User: The target is a PF06133 family protein from Eubacteriales: MDVIEMARQLGKEIQKDERYLDFQKARKESEENEELQKMIADFNLKRIAISQEGGKADRDEDKMQQLNEELREAYDSVMNHPAMMDFNLAKEDMDMMLQRVSAIINASADGEDPDLADYQAGGCGAGGCSGCSGCH

The starting nanobody is: ELQLVESGGGLVQAGGSLTVSCAASGFTSSLSAIHWSRQAPGKERELVATIGRDGRTVYADTVKGRFTISRDNAKNTLYLQMNSLKPEDTAMYYCARLKSMWDFMFYWGQGTQVTVSG

Backbone model:
């Protein structure tokens, strides 16, 4: 089978995968949540206020510090919203799947055995250096 | 690329009415919530109204009962009907739409000026 044709089949299987479907559902629910969307918009207004103050020739450093604190608080509020937490969890699952696929493809192109290649993020699983203290 | 262009601003007397609009052009394959904000001279920009994809609306307390946000999907146009206008409503009015949930970037228009004289 042609390698490009197999890549197209992989794309179709990704779109059937529960991780993809759960992410698309969580994305839609977050985008339709008016409270969350208002909170994200409020966060963006703090970014604008910082940009406007920071662009002044005589900017007020105390005001800049206050705006940065407000920005951090607004960001934390967004990230603690239940719909945002669901979005981020689903995104992590989908991103992990894509990282595993990418690791297999890249290892294969480097001449490694595709059956042994895998990406192991954030766990004590075999293979991964990036999230394991035993990577020496 | 999505572009947002506001129009319909102008000078109006206190107690009067005005409708501003926001035309969207470019790639719009999926629309999330869309917002109106305003910035008065010497003040920070504030949210005025939000309308979701399903048509549900949220308003700032300062404009509740006086302003109505709506959308015409056939024209890709967002409206803000402003009634019982006060001098305090004088501001540059901007429409905005979230560009990305990854970094919370927004598309913004250049704004349309609304001036309410006593």
């Amino acid at each position: 089978m042609d390698v490009i044709e197999m890549a197209r089949q992989l794309g179709k299987e990704i779109q059937k995968d529960e991780r993809y479907l759960d992410f698309q559902k969580a994305r839609k629910e977050s985008e339709e949540n008016e409270e969350l969307q208002k909170m994200i918009a409020d966060f963006n207004l703090k970014r604008i206020a910082i940009s406007q103050e920071g662009g002044k020739a005589d900017r007020d450093e105390d005001k800049m510090q206050q705006l940065n604190e407000e920005l951090r608080e607004a960001y934390d509020s967004v990230m603690n919203h239940p719909a945002m937490m669901d979005f981020n969890l689903a995104k992590e699952d989908m991103d992990m799947m894509l990282q595993r696929v990418s690791a297999i493809i890249n290892a294969s192109a480097d001449g490694e055995d595709p059956d042994l290649a895998d990406y192991q993020a954030g766990g004590c699983g075999a293979g991964g250096c990036s999230g394991c203290s035993g990577c020496h | 690329e999505l572009q947002l262009v506001e129009s319909g601003g102008g000078l109006v007397q206190a107690g009067g009415s005005l409708t501003v609009s926001c035309a969207a052009s470019g790639f719009t394959s999926s629309l999330s919530a869309i917002h109106w904000s305003r910035q008065a001279p010497g003040k920070e920009r504030e949210l005025v109204a939000t309308i979701g994809r399903d048509g549900r609306t949220v308003y700032a307390d300062t404009v509740k009962g006086r302003f109505t946000i709506s959308r015409d999907n056939a024209k890709n146009t967002l409206y803000l009907q402003m009634n019982s206008l006060k001098p305090e409503d004088t501001a540059m009015y901007y429409c905005a739409r979230l560009k990305s949930m990854w970094d919370f970037m927004f598309y913004w228009g250049q704004g349309t000026q609304v001036t309410v004289s006593g």

How does it sit?

Reply: All structures and binding outcomes here are computed predictions, unconfirmed by measurement. Numbering is sequential along each chain, not an antibody scheme.

The binder's CDR3 loop lies against helices. Its Phe104 fills a hydrophobic pocket of target Ile40, Phe43, Tyr75, Val78, Met79 and Met84, flanked by binder Met101 and Phe106. CDR2 faces target Glu34 and Lys38, while the framework covers target Leu45.

User: What should Gly52Ala, Phe104Ala and Phe106Gln do to binding?

Reply: They are expected to diminish it greatly. No reliable pose emerges, but alanine would leave the pocket largely empty, and glutamine puts a polar group where a ring met target Ile40 and Ala41.

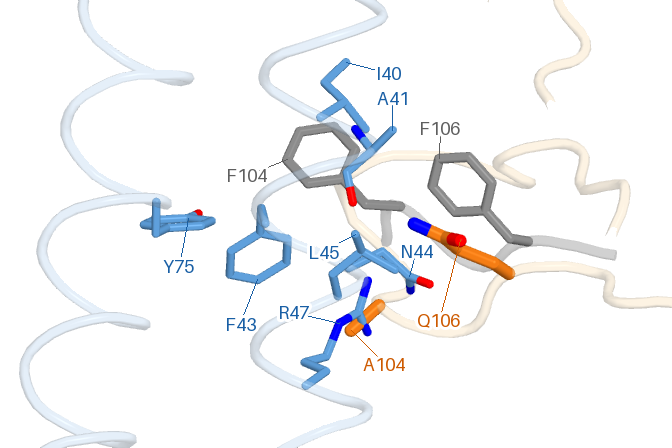
Phe104Ala and Phe106Gln overlaid on the parent pose near target Ile40 and Asn44, with old side chains gray, new ones orange and target residues blue. The close-ups each come from a single predicted structure, whose polar contacts are dashed; some don't hold up in repeat predictions, and the text doesn't count them.

User: Would Arg53Ser and Phe106Leu strengthen the grip?

Reply: No, the predicted grip is much weaker. Binder Arg53 only grazed the target, whereas Phe106 rested on it. Without a dependable new pose, the cause stays open.

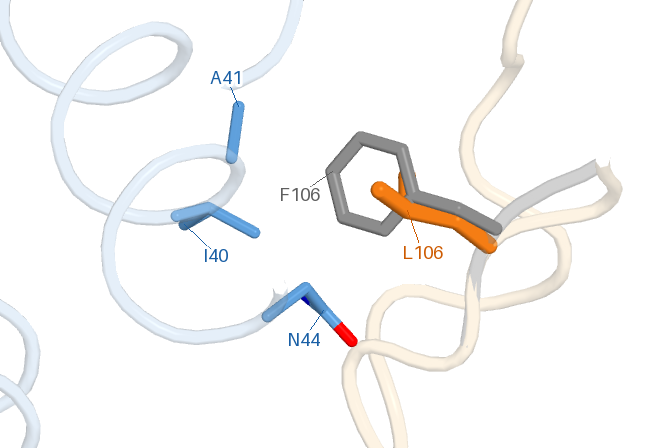
Phe106Leu beside target Ile40, Ala41 and Asn44.

User: Evaluate Met101Ser, Asp103Glu and Phe106Thr against the parent sequence.

Reply: The variant is predicted to underperform badly. Its placement is uncertain, but serine and threonine plausibly sacrifice hydrophobic contact around target Ile40, which both old side chains touched.

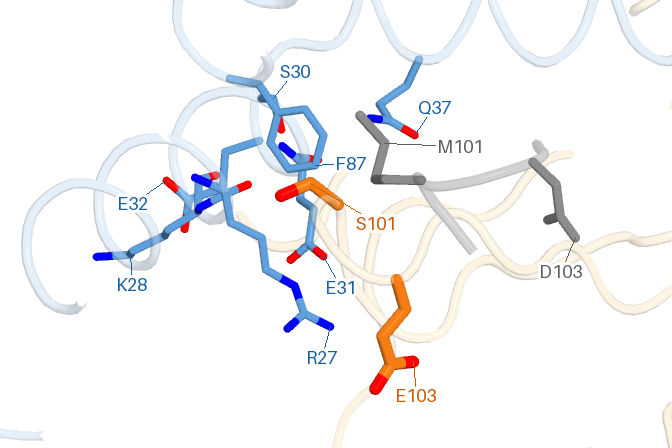
Met101Ser and Asp103Glu overlaid on the parent pose near target Glu31 and Phe87.

User: Tell me if Asp54Arg, Met101Phe and Phe104Tyr compromise binding.

Reply: Yes, predicted binding suffers severely, with no settled pose. Arginine should relieve repulsion from target Glu34, but extra bulk at binder position 101 or a hydroxyl in the pocket may outweigh that.

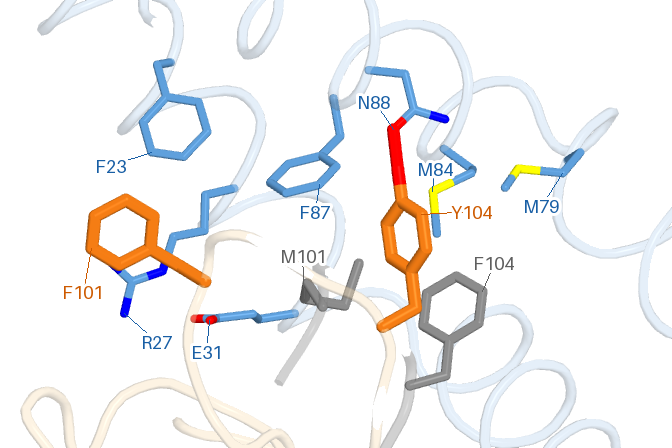
Phe104Tyr and Met101Phe near target Met79, Met84 and Phe87.

User: What is the expected effect of Asp54Ile, Met101Trp and Trp102Ser?

Reply: Binding is expected to diminish. Serine probably cannot replace tryptophan's packing against target Phe23 and Lys91, though there is no trustworthy pose to check.

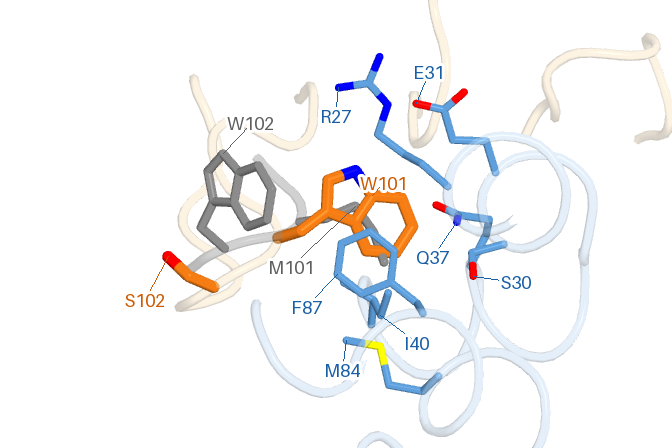
Met101Trp and Trp102Ser near target Ile40, Met84 and Phe87.

User: Would Ser30Gly, Arg53Lys and Phe104Tyr tighten the hold?

Reply: No, the modelled hold is far weaker and the pose unresolved. Binder positions 30 and 53 made little or no contact, so suspicion falls on burying tyrosine's hydroxyl.

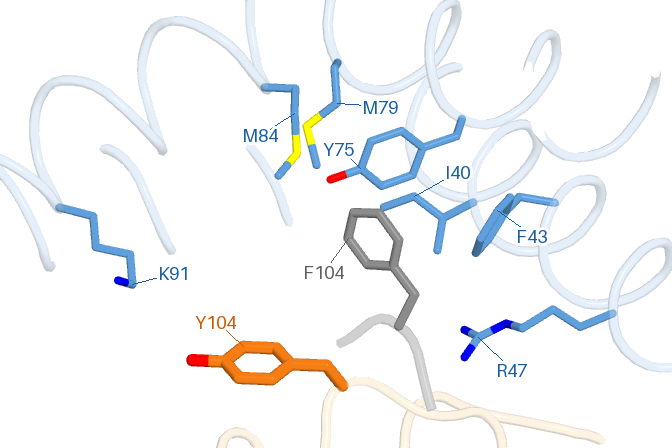
Phe104Tyr overlaid on the parent pose among target Phe43, Tyr75 and Met79.

User: How do Arg53Ser, Val58Thr and Phe104Leu compare with the parent sequence?

Reply: This variant is predicted to outperform it and becomes the parent sequence. Binder Leu104 touches less of the pocket but keeps target Ile40, Met84 and a backbone hydrogen bond to Asn44. Binder Thr58 gives up packing on target Lys38. Elsewhere, binder Met105 reaches target Arg47, and binder Phe106 gains a backbone bond to target Asn44, so the loop may seat better.

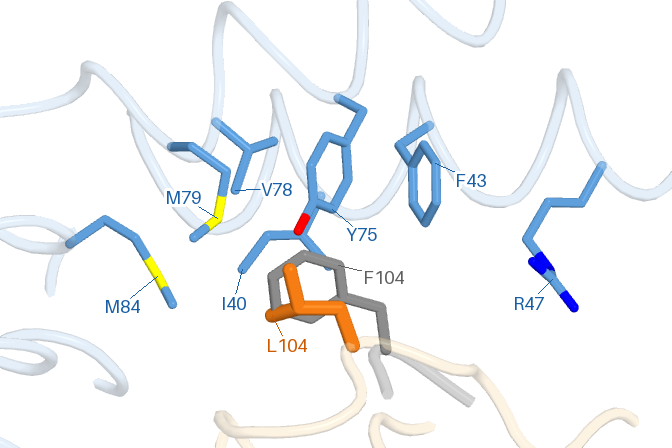
Phe104Leu among target Ile40, Phe43 and Met84.

User: Do Ser29Tyr, Arg56Lys and Leu104Val compromise binding?

Reply: Yes, heavily, in a prediction that yields no firm pose. Valine may be too short to reach target Ile40 and Met84 as leucine did, and binder Arg56's contact with target Glu34 is also at stake.

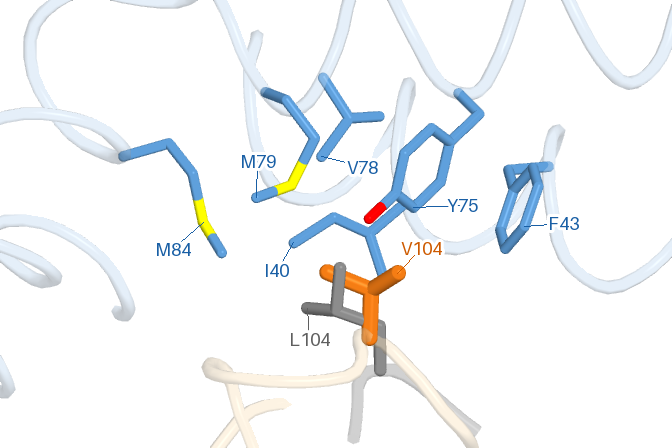
Leu104Val among target Ile40, Val78 and Met84.

User: What should Leu31Asp, Trp102Val and Phe106Leu do?

Reply: They are expected to enhance binding, and all carry forward. Binder Val102 keeps target Lys91 and adds Phe87, while binder Leu106 preserves the contacts with target Ala41 and Asn44. Binder Asp31 merely brushes target Glu31. Phe106Leu also appeared in a losing step, so its value may depend on the accompanying changes.

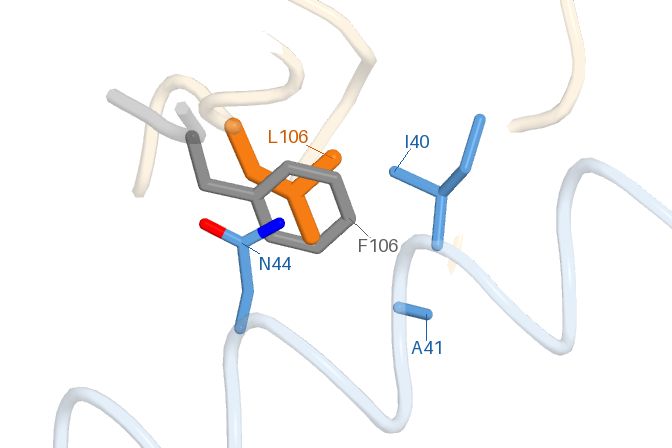
Phe106Leu next to target Ile40, Ala41 and Asn44.

User: Would Leu98Trp and Leu104Ile strengthen the grip?

Reply: No, the computed grip weakens sharply, leaving no clear pose. Tryptophan may crowd a spot where leucine just skimmed target Gln37 and Ile40, and isoleucine's branching near the backbone may fit the pocket poorly.

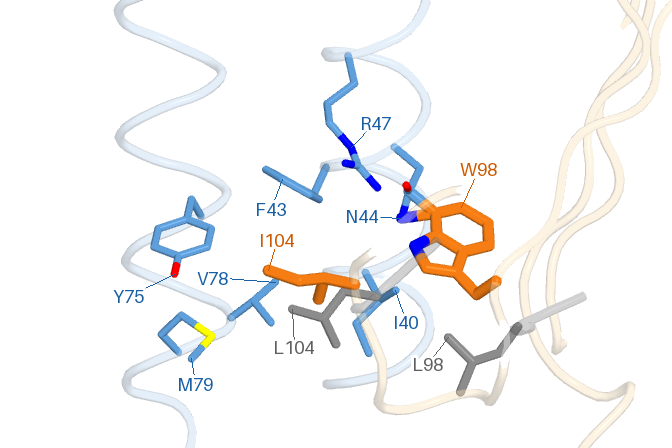
Leu104Ile and Leu98Trp near target Ile40, Phe43 and Asn44.

User: Evaluate Met101Ile and Leu104Phe against the parent sequence.

Reply: The pair is predicted to underperform it. Phenylalanine regains its broad pocket contacts, but binder Ile101 loses target Glu31 and Ile40 while picking up Arg27, and binder Leu106 loses its backbone bond to target Asn44. Touching more of the pocket is apparently not enough.

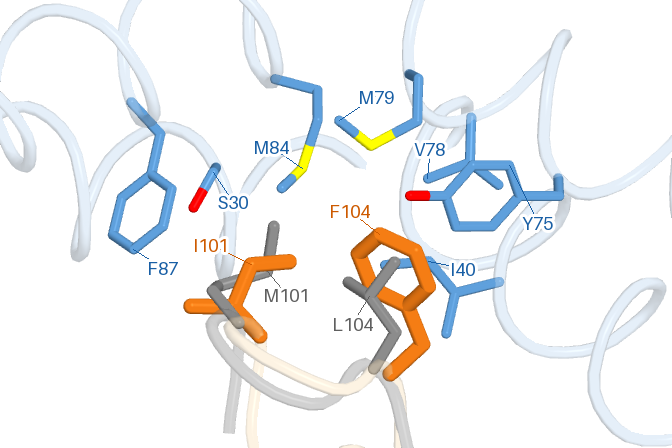
Leu104Phe and Met101Ile near target Ile40, Met84 and Phe87.

User: Tell me if Ser32Asn, His35Phe and Leu98Phe compromise binding.

Reply: Yes, predicted binding drops steeply. Binder His35 already lay against target Gln37 and Ala41, so larger side chains may overcrowd this area, although no reliable pose shows it.

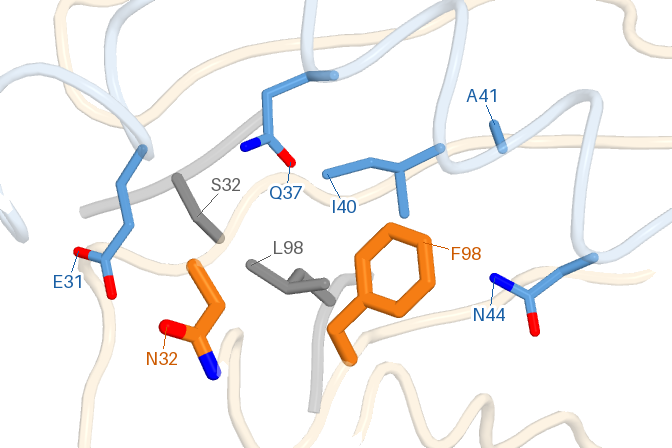
Leu98Phe and Ser32Asn near target Glu31, Gln37 and Ile40.

User: What is expected from Met101Phe and Leu104Thr?

Reply: Much weaker binding is expected, with the placement undetermined. Both old residues packed against target Ile40 and Met84. Threonine is probably too small and polar there, and a rigid ring may adapt less well than methionine.

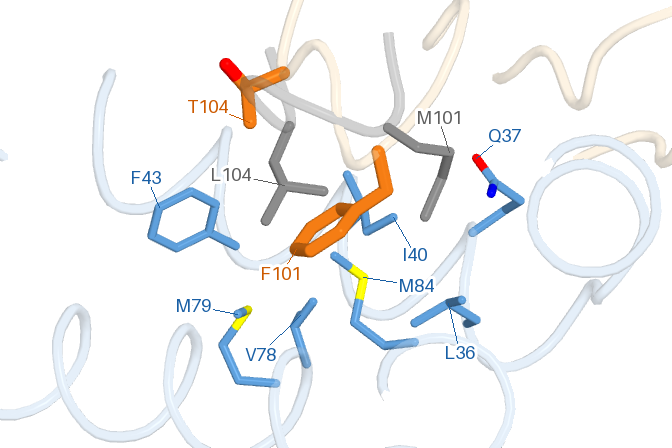
Met101Phe and Leu104Thr overlaid on the parent pose near target Ile40, Phe43 and Met84.

User: Would Arg56Ser and Met105Asp improve the hold?

Reply: Yes, predicted binding strengthens, making this the parent sequence. Binder Ser56 hydrogen-bonds to target Glu34, where arginine had been packing. Binder Asp105 only grazes target Arg47, which methionine leaned on, so no salt bridge explains the gain. New packing against target Glu31 and Lys38 may contribute, though binder Leu106 loses its backbone bond.

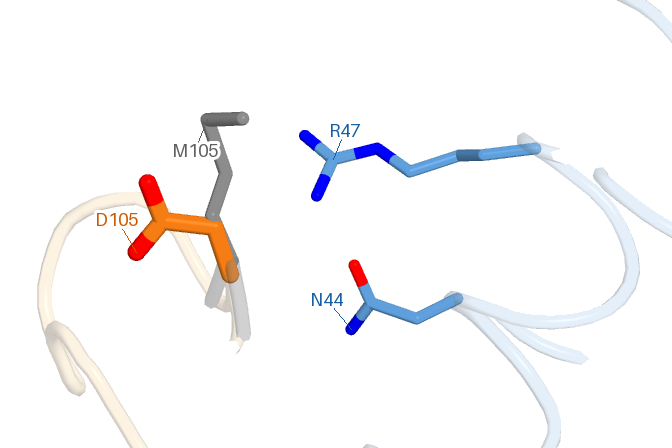
Met105Asp beside target Asn44 and Arg47.

User: How do Ser32Lys, Gly52Arg and Ser56Glu compare with that parent sequence?

Reply: They are predicted to underperform it. Binder Lys32 and Arg52 form salt bridges with target Glu31 and Glu34 respectively, and binder Asp105 gains one with target Arg47. However, the lysine nears positively charged target Arg27, while binder Ser56's hydrogen bond and Thr50's packing disappear, which may outweigh those gains.

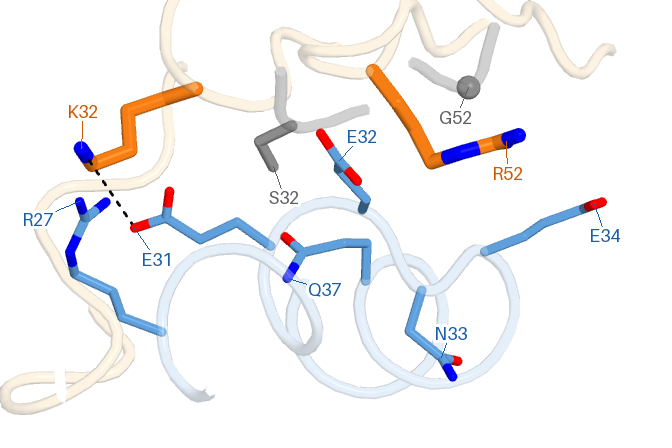
Ser32Lys and Gly52Arg near target Arg27, Glu31 and Glu34.

User: Which design comes out best, and what does this target want?

Reply: The best carries Leu31Asp, Arg53Ser, Arg56Ser, Val58Thr, Trp102Val, Phe104Leu, Met105Asp and Phe106Leu, and is predicted to bind far better than the start: ELQLVESGGGLVQAGGSLTVSCAASGFTSSDSAIHWSRQAPGKERELVATIGSDGSTTYADTVKGRFTISRDNAKNTLYLQMNSLKPEDTAMYYCARLKSMVDLDLYWGQGTQVTVSG

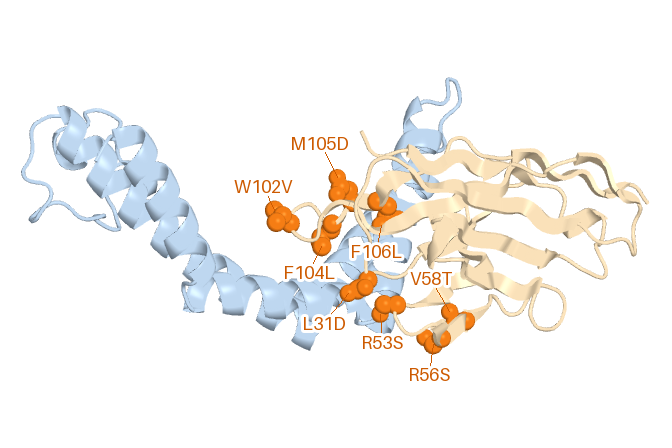
The final complex, with the target pale blue, the binder pale orange and changed side chains as orange spheres.

The predictions favor a CDR3 with moderately sized hydrophobic side chains: Leu104 in the pocket, its backbone bonded to target Asn44 and Arg47; flexible Met101 against target Ile40, Met84 and Phe87; Val102 against target Phe87 and Lys91; and Leu106 over target Ala41.

In CDR2 they favor small polar Ser56 and Thr58, which hydrogen-bond to target Glu34 and Lys38 in the final model. Framework Arg45 and Trp108 cover target Leu45 and Ile48.

They disfavor short, polar or beta-branched residues at binder position 104, replacing Met101, and large rings at 35 or 98, and extra salt bridges guarantee nothing. Every step combines changes, so these preferences remain inferences.